# Editing a minibinder against a MarR family transcriptional regulator from Lichenibacterium

Target sequence: MTNAVWKIRVDTALTRLQRDRWTAPAVRYMEIIDEVAAGRGSAADIARRAGSPDLVAQALGRVTQALLGDEAAPRLDQGGWYESDGERYRVAPDFAAEWLAARDAQRRMQARQSV

Starting binder: MSKKSRLKRKHASKKFNKLMDELVKLAKKVPKDLEEGEKIFEKADKVLKKIEKLKLSKEDFDYGLDRIAEEGGGSQLLVMMQFEFLMDKKFPNQ

Structure prediction before any mutation:
């Protein structure tokens, strides 16, 4: 249950989030998760850049639902994609790699779709 | 399909265009769950293995990417990433 499983989960989740562009800020959620997956700072830093801790919590929940079918993420050793100790996020390495690669592909695809 | 892509379609081989038609059909599918996503991935991989056997130029791969981006749908990212992986194998210093 390796890189291939996370690849499919991530691609499917991003496709679903992209389709929801007129609901809550799906683009903003994806940008927040980019920061979490890349390990860009503390939980507080990410919340500050996102505009609020509530928005980060919403992004985490929405993306967990899109990846796993449930808003509550399991622990990392139980198939989850992230954990928080209140100060930093720990992210499954295979998820982080696949998420960031798929986000780059999404940007390349969007560039081809532009006139 | 853009005007540019329609012109590229005319210059691509009949065999490659047929395989790309199959790949685009897969890219249009919206997976309902993880199992369906796995099936789409596996079917796309089979098509890509046939594409891998063709002698394709960089221009052919660029055309293929345009088709997936312009004509795809719910599995666009899944298929595009598999296609890009093949392209990078064939042209590693792009």

Every structure and outcome below reflects a computed view of the interface, not a laboratory measurement.

## M81A and E84T

In the M81A/E84T mutant, predicted recognition of the target was far poorer than in the template (the best design so far, here the starting binder). On binder helix 5, M81 had rested against target A102 and A105, and E84 had formed a salt bridge with target R108. The mutant had no reliable pose. Alanine shortens the reach and threonine removes the charge, so either edit could have been responsible.

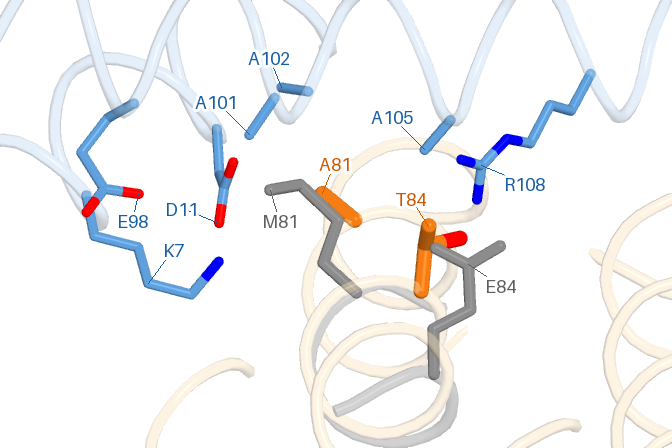
M81A and E84T near target A102, A105 and R108, with old side chains gray, new ones orange and target residues blue. Each close-up shows one of several predicted models, with close polar atoms joined by dashes; the text follows the consensus of the predictions, so the two can differ.

## E38M and A69F

Relative to the template, E38M with A69F was predicted to strongly disfavor complex formation. E38, on binder helix 3, had touched target I8. A69, on helix 4, had lain against target R112 while its backbone hydrogen-bonded to target Q113. No dependable pose emerged. A phenyl ring may not fit where the backbone approaches so closely, although the edits were not tested separately.

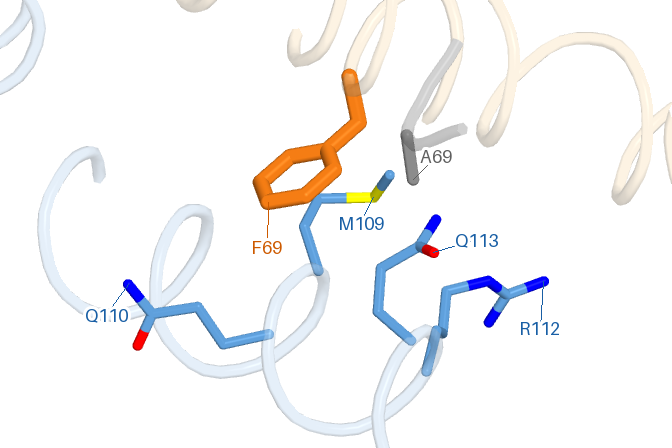
A69F beside target M109, R112 and Q113.

## L34W, F41Y and L78I

When it came to L34W, F41Y and L78I, modelled binding got much worse. On binder helix 3, L34 had contacted target I8 and R9, and F41 target K7 and I8; on helix 5, L78 had met target D11. The mutant could not be placed with confidence. Added bulk, a new hydroxyl or altered branching might each have disturbed the fit along this target helix.

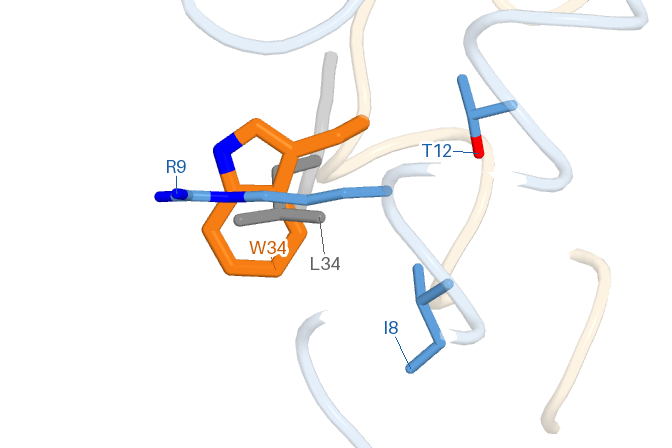
L34W beside target I8, R9 and T12.

## L65Y and Q76K

Following L65Y and Q76K, the complex showed severely impaired predicted binding. Binder L65, on helix 4, had leaned on target R112, and Q76, on helix 5, on target M109. The mutant's pose was uncertain. Tyrosine may have crowded the interface, or lysine may have been repelled by the arginine-rich target surface.

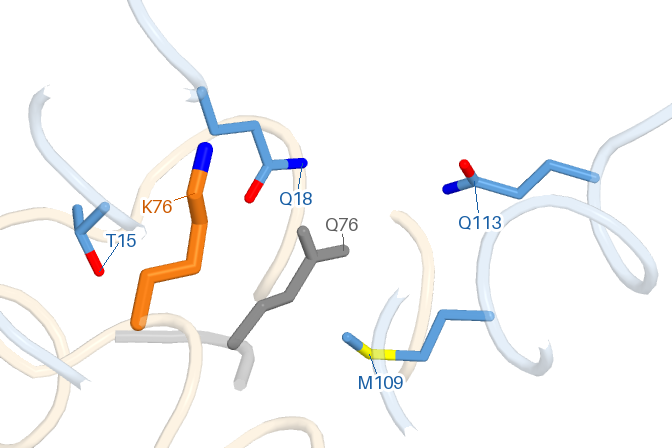
Q76K among target T15, Q18, M109 and Q113.

## L65K, A69Y and M81N

In the L65K/A69Y/M81N mutant, computed recognition was far poorer than in the template, and no credible pose remained. Binder L65 and A69 had both pressed against target R112, so the edits put a like charge and a large ring where that arginine had lain. Asparagine also offered less reach than binder M81 toward target A102 and A105. Any of these changes might have contributed.

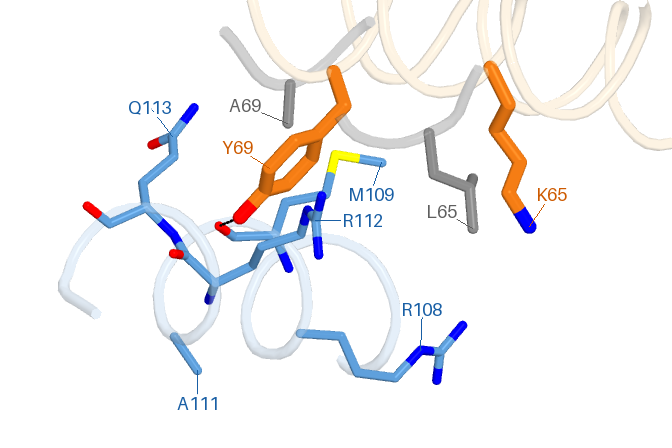
A69Y and L65K near target R108, M109, R112 and Q113.

## P31V and E38Q

Relative to the template, P31V with E38Q was predicted to favor complex formation. In a binder loop, the backbone of P31 had hydrogen-bonded to target R16. V31 bonded through its backbone to target R19 instead and lay against target T15. Binder Q38 only grazed target I8, which E38 had contacted more fully.

Elsewhere, binder Q76 gained a hydrogen bond to target Q113, while binder K32 lost its backbone bond to target R16 and binder L34 left target I8. Replacing the rigid proline may have let the loop resettle, but neither edit could be credited alone. This mutant became the template.

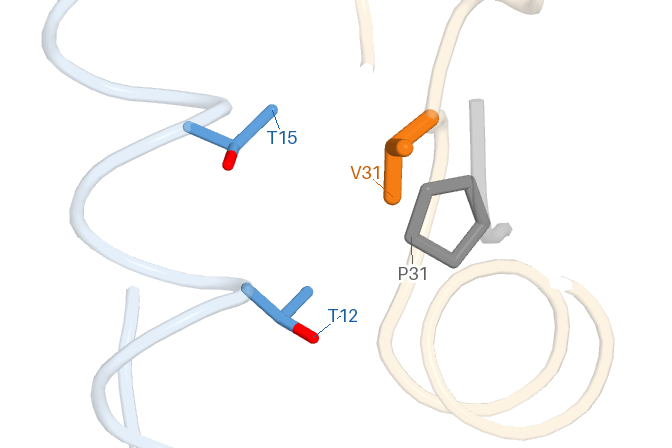
P31V beside target T12 and T15.

## L34V and D62N

When it came to L34V and D62N, expected binding got worse. Binder L34 had been resting on target T12, whereas V34 met target I8 and R9. On binder helix 4, the salt bridge from D62 to target R112 became a hydrogen bond from the neutral N62.

Binder K32 regained its backbone bond to target R16, but the links from binder V31 to target T15 and R19, and from binder Q76 to target Q113, disappeared. Either the lost charge or these rearrangements could explain the decline. The template was kept.

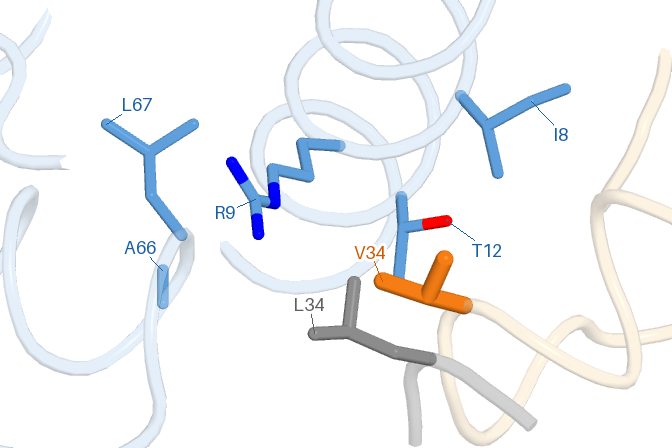
L34V near target I8, R9 and T12.

## Q76R, M80E and E84R

Following Q76R, M80E and E84R, the complex showed greatly impaired modelled binding. All three positions lay on binder helix 5. Q76 and M80 had contacted target M109, Q76 had also bonded to target Q113, and E84 had paired with target R108. No trustworthy pose was found. The edits set charges beside a nonpolar methionine and turned an attractive pair into a potentially repulsive one.

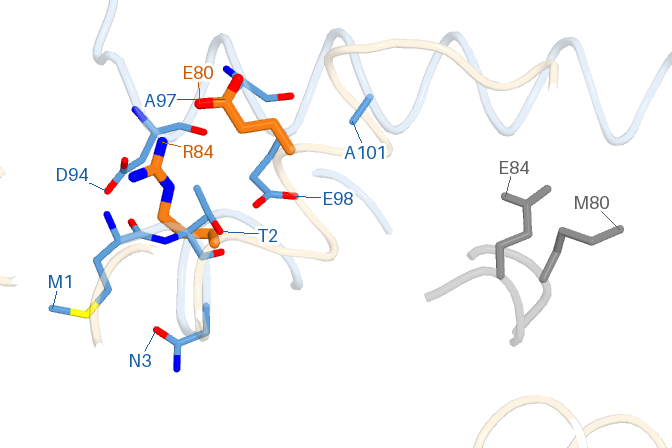
E84R and M80E laid onto the template's pose, with target M1, T2, N3, D94, A97, E98 and A101 drawn.

## D66S

In the D66S mutant, predicted recognition was far poorer than in the template. D66, on binder helix 4, had formed a salt bridge with target R112, and with serine there the pose became unreliable. Because this edit stood alone, it pointed directly to the importance of D66. A short, neutral hydroxyl probably could not replace a carboxylate as the arginine's partner, even with binder D62 still present.

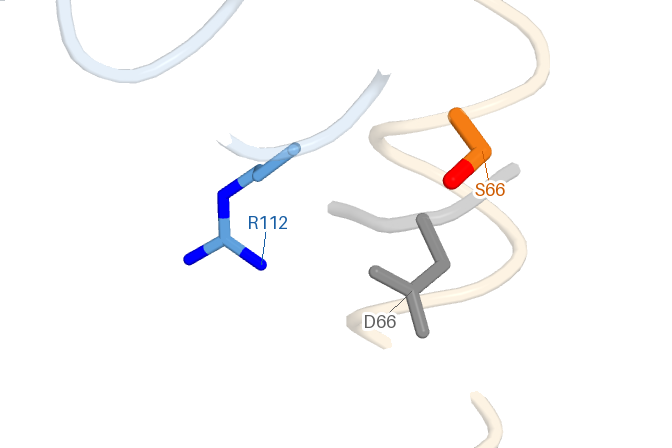
D66S beside target R112.

## V31P, Q76D and M81Q

Relative to the template, V31P, Q76D and M81Q together were predicted to favor complex formation. The restored binder P31 exchanged valine's contacts with target T15 and R19 for contact with target T12 and a backbone bond to target R16. Binder D76 gave up glutamine's bond to target Q113, stayed against target M109 and formed a salt bridge with target R19. Binder Q81 kept methionine's contacts with target A102 and A105, though not with D11.

Elsewhere, binder L34 moved from target T12 to I8, binder L77 reached target D11, binder M80 reached target R108, and binder F41 left target K7. The new charge pair plausibly helped, and glutamine seemed long enough to stand in for methionine, but their contributions were not separated. The mutant became the template, retaining E38Q.

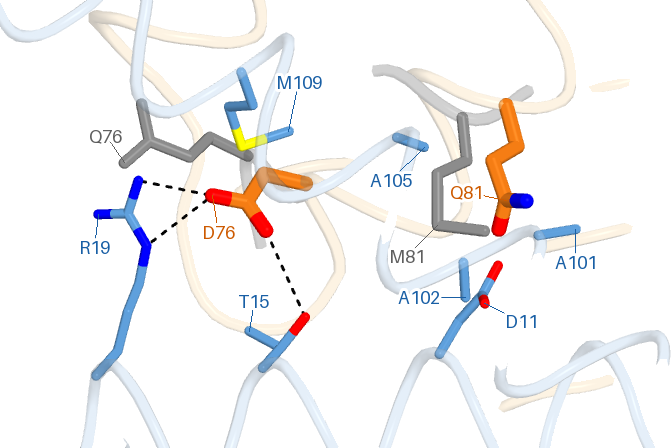
M81Q and Q76D near target D11, R19, A102, A105 and M109.

## F41R

When it came to F41R, computed binding got worse. On binder helix 3, both the old phenylalanine and the new arginine lay against target I8, so the contacts did not explain the decline. A flexible, charged side chain may cover isoleucine less well than a ring does, particularly next to target K7. The template retained F41.

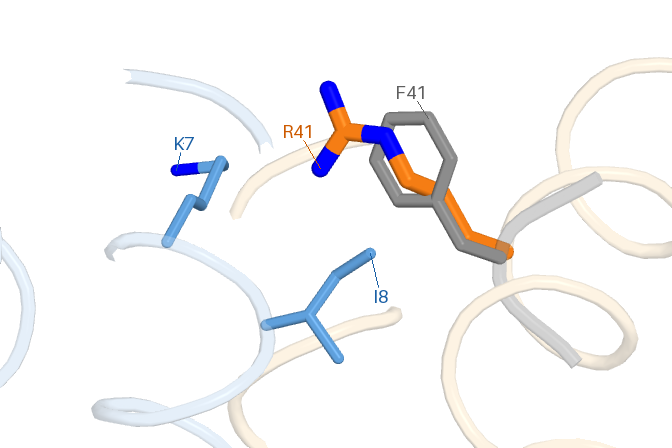
F41R beside target K7 and I8.

## M80S

Following M80S, the complex showed improved predicted binding. On binder helix 5, M80 had contacted target R108 and M109, whereas S80 touched only M109. Binder D76 largely withdrew from target M109, but in the binder's loop V30 gained contact with target R16 and R19, and P31 with target T15. The smaller side chain may have let the binder settle more closely elsewhere. This mutant became the template.

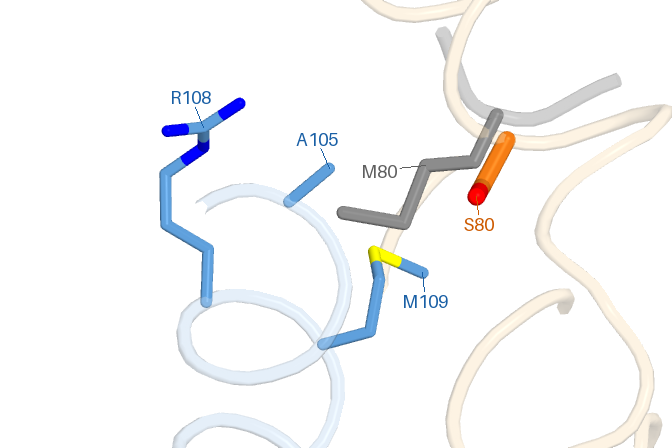
M80S near target A105, R108 and M109.

## G37K, G73Y and D76V

In the G37K/G73Y/D76V mutant, modelled recognition was far poorer than in the template. G37, on binder helix 3, had only brushed target I8 and T12. The backbone of G73, in a binder loop, had hydrogen-bonded to target R21, and binder D76 had grazed target M109. No convincing pose resulted. The glycines may have provided clearance or backbone freedom, and valine also removed an acid facing a basic surface.

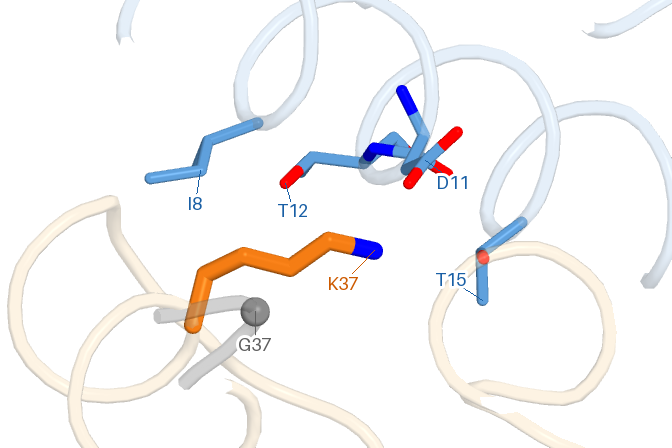
G37K near target I8, D11, T12 and T15.

## L34V, L77T and E84D

Relative to the template, L34V, L77T and E84D were predicted to strongly disfavor complex formation, leaving the pose unresolved. Binder L34 had contacted target I8 and R9, and binder E84 had paired with target R108. L77, on binder helix 5, had nestled among target D11, L14, A102, A105 and Q106, bridging two helices.

An earlier mutant containing L34V had kept its pose, so suspicion fell more on the other edits. Threonine might underfill the leucine's site, and aspartate might fall short of the arginine.

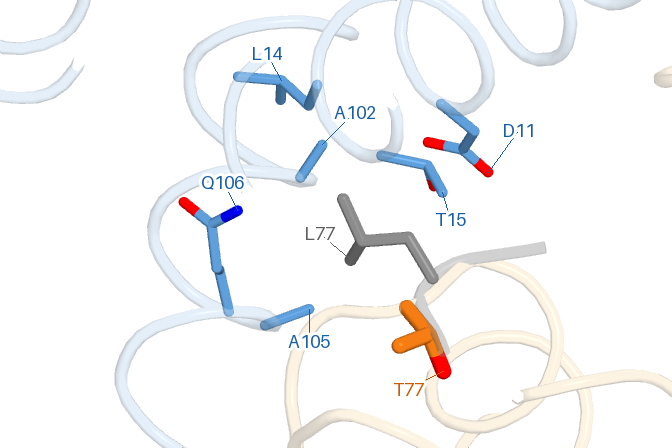
L77T laid onto the template's pose among target D11, L14, A102, A105 and Q106.

## E84R

When it came to E84R alone, expected binding got much worse. Binder E84 had formed a salt bridge with target R108, and the mutant had no secure pose. Reversing this charge was therefore sufficient to disrupt the modelled complex, probably by replacing attraction with repulsion. The same edit may have accounted for much of the earlier Q76R/M80E/E84R result.

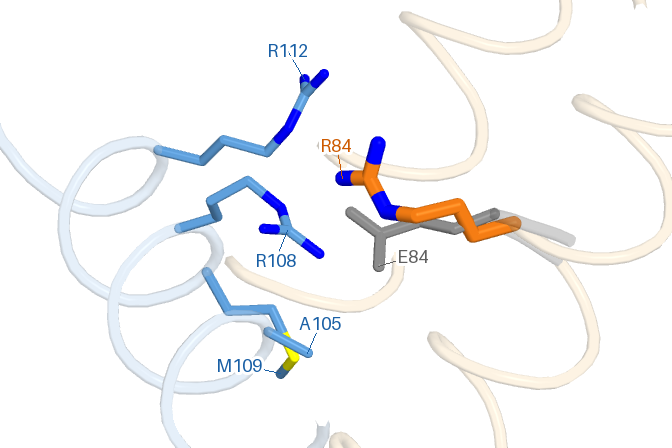
E84R near target A105, R108, M109 and R112.

## L65E, G74Q and L77R

Following L65E, G74Q and L77R, the complex showed severely impaired computed binding. Binder L65 had lain against target M109 and R112, and G74, in a binder loop, had skimmed target Q18, R21 and Q113. Binder L77 had occupied the site around target L14, A102 and A105. No pose could be assigned confidently. Charging both leucines probably sacrificed nonpolar contact, although the loss of glycine could also have mattered.

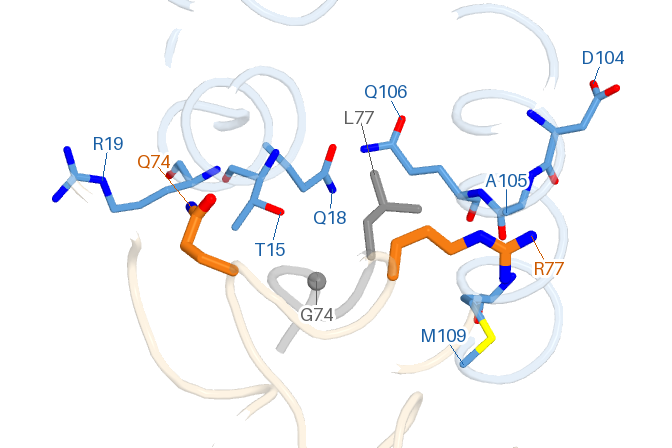
L77R and G74Q laid onto the template's pose near target T15, Q18, R19, A105, Q106 and M109.

## The final design

The best design overall was the M80S mutant, which carried E38Q, Q76D, M80S and M81Q relative to the start. Its interface was modelled with confidence, and its predicted binding was far better than that of the starting binder.

Final sequence: MSKKSRLKRKHASKKFNKLMDELVKLAKKVPKDLEEGQKIFEKADKVLKKIEKLKLSKEDFDYGLDRIAEEGGGSDLLVSQQFEFLMDKKFPNQ

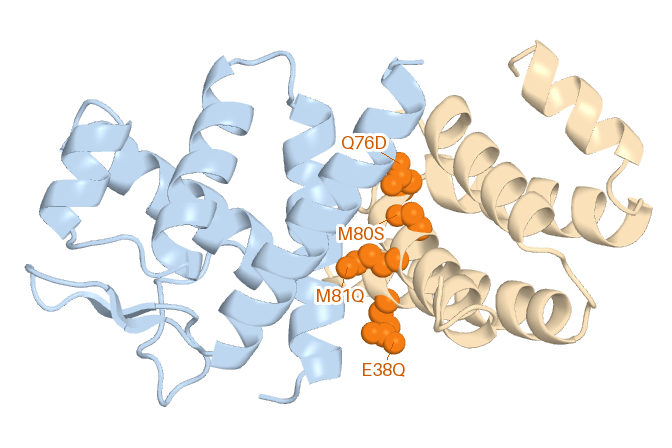
The whole final complex, with the target pale blue, the binder pale orange and side chains that differ from the start as orange spheres.

## What the predictions favored for this target

The predictions favored acidic binder residues opposite the target's arginines: D62 and D66 at R112, and E84 at R108. Single edits supported D66 and E84 most directly. D76 was also carried forward, although its salt bridge to target R19 was not evident in the final complex.

Nonpolar binder side chains supplied much of the remaining interface. L77 sat between the target helices, L78 met target D11, L34 and F41 covered target I8, and L65, I68 and A69 lay against target M109. Of these, only F41 was edited alone, and its ring was preferred to arginine.

At binder position 80, a small serine was favored over methionine. Position 81 accommodated a long, neutral side chain against target A102 and A105, with Q81 also hydrogen-bonding to target K7 in the final complex. The binder's V30–K32 loop lay along target T12, T15, R16 and R19, and the backbones of binder A69 and G73 bonded to target Q113 and R21, respectively.

The clearest changes to avoid in the binder were removing the acid at 66 and placing arginine at 84 or 41. Combined edits also argued, less directly, against large rings at 69, positive charge at 76, polar or charged replacements for L65 and L77, and bulky substitutes for the interface glycines.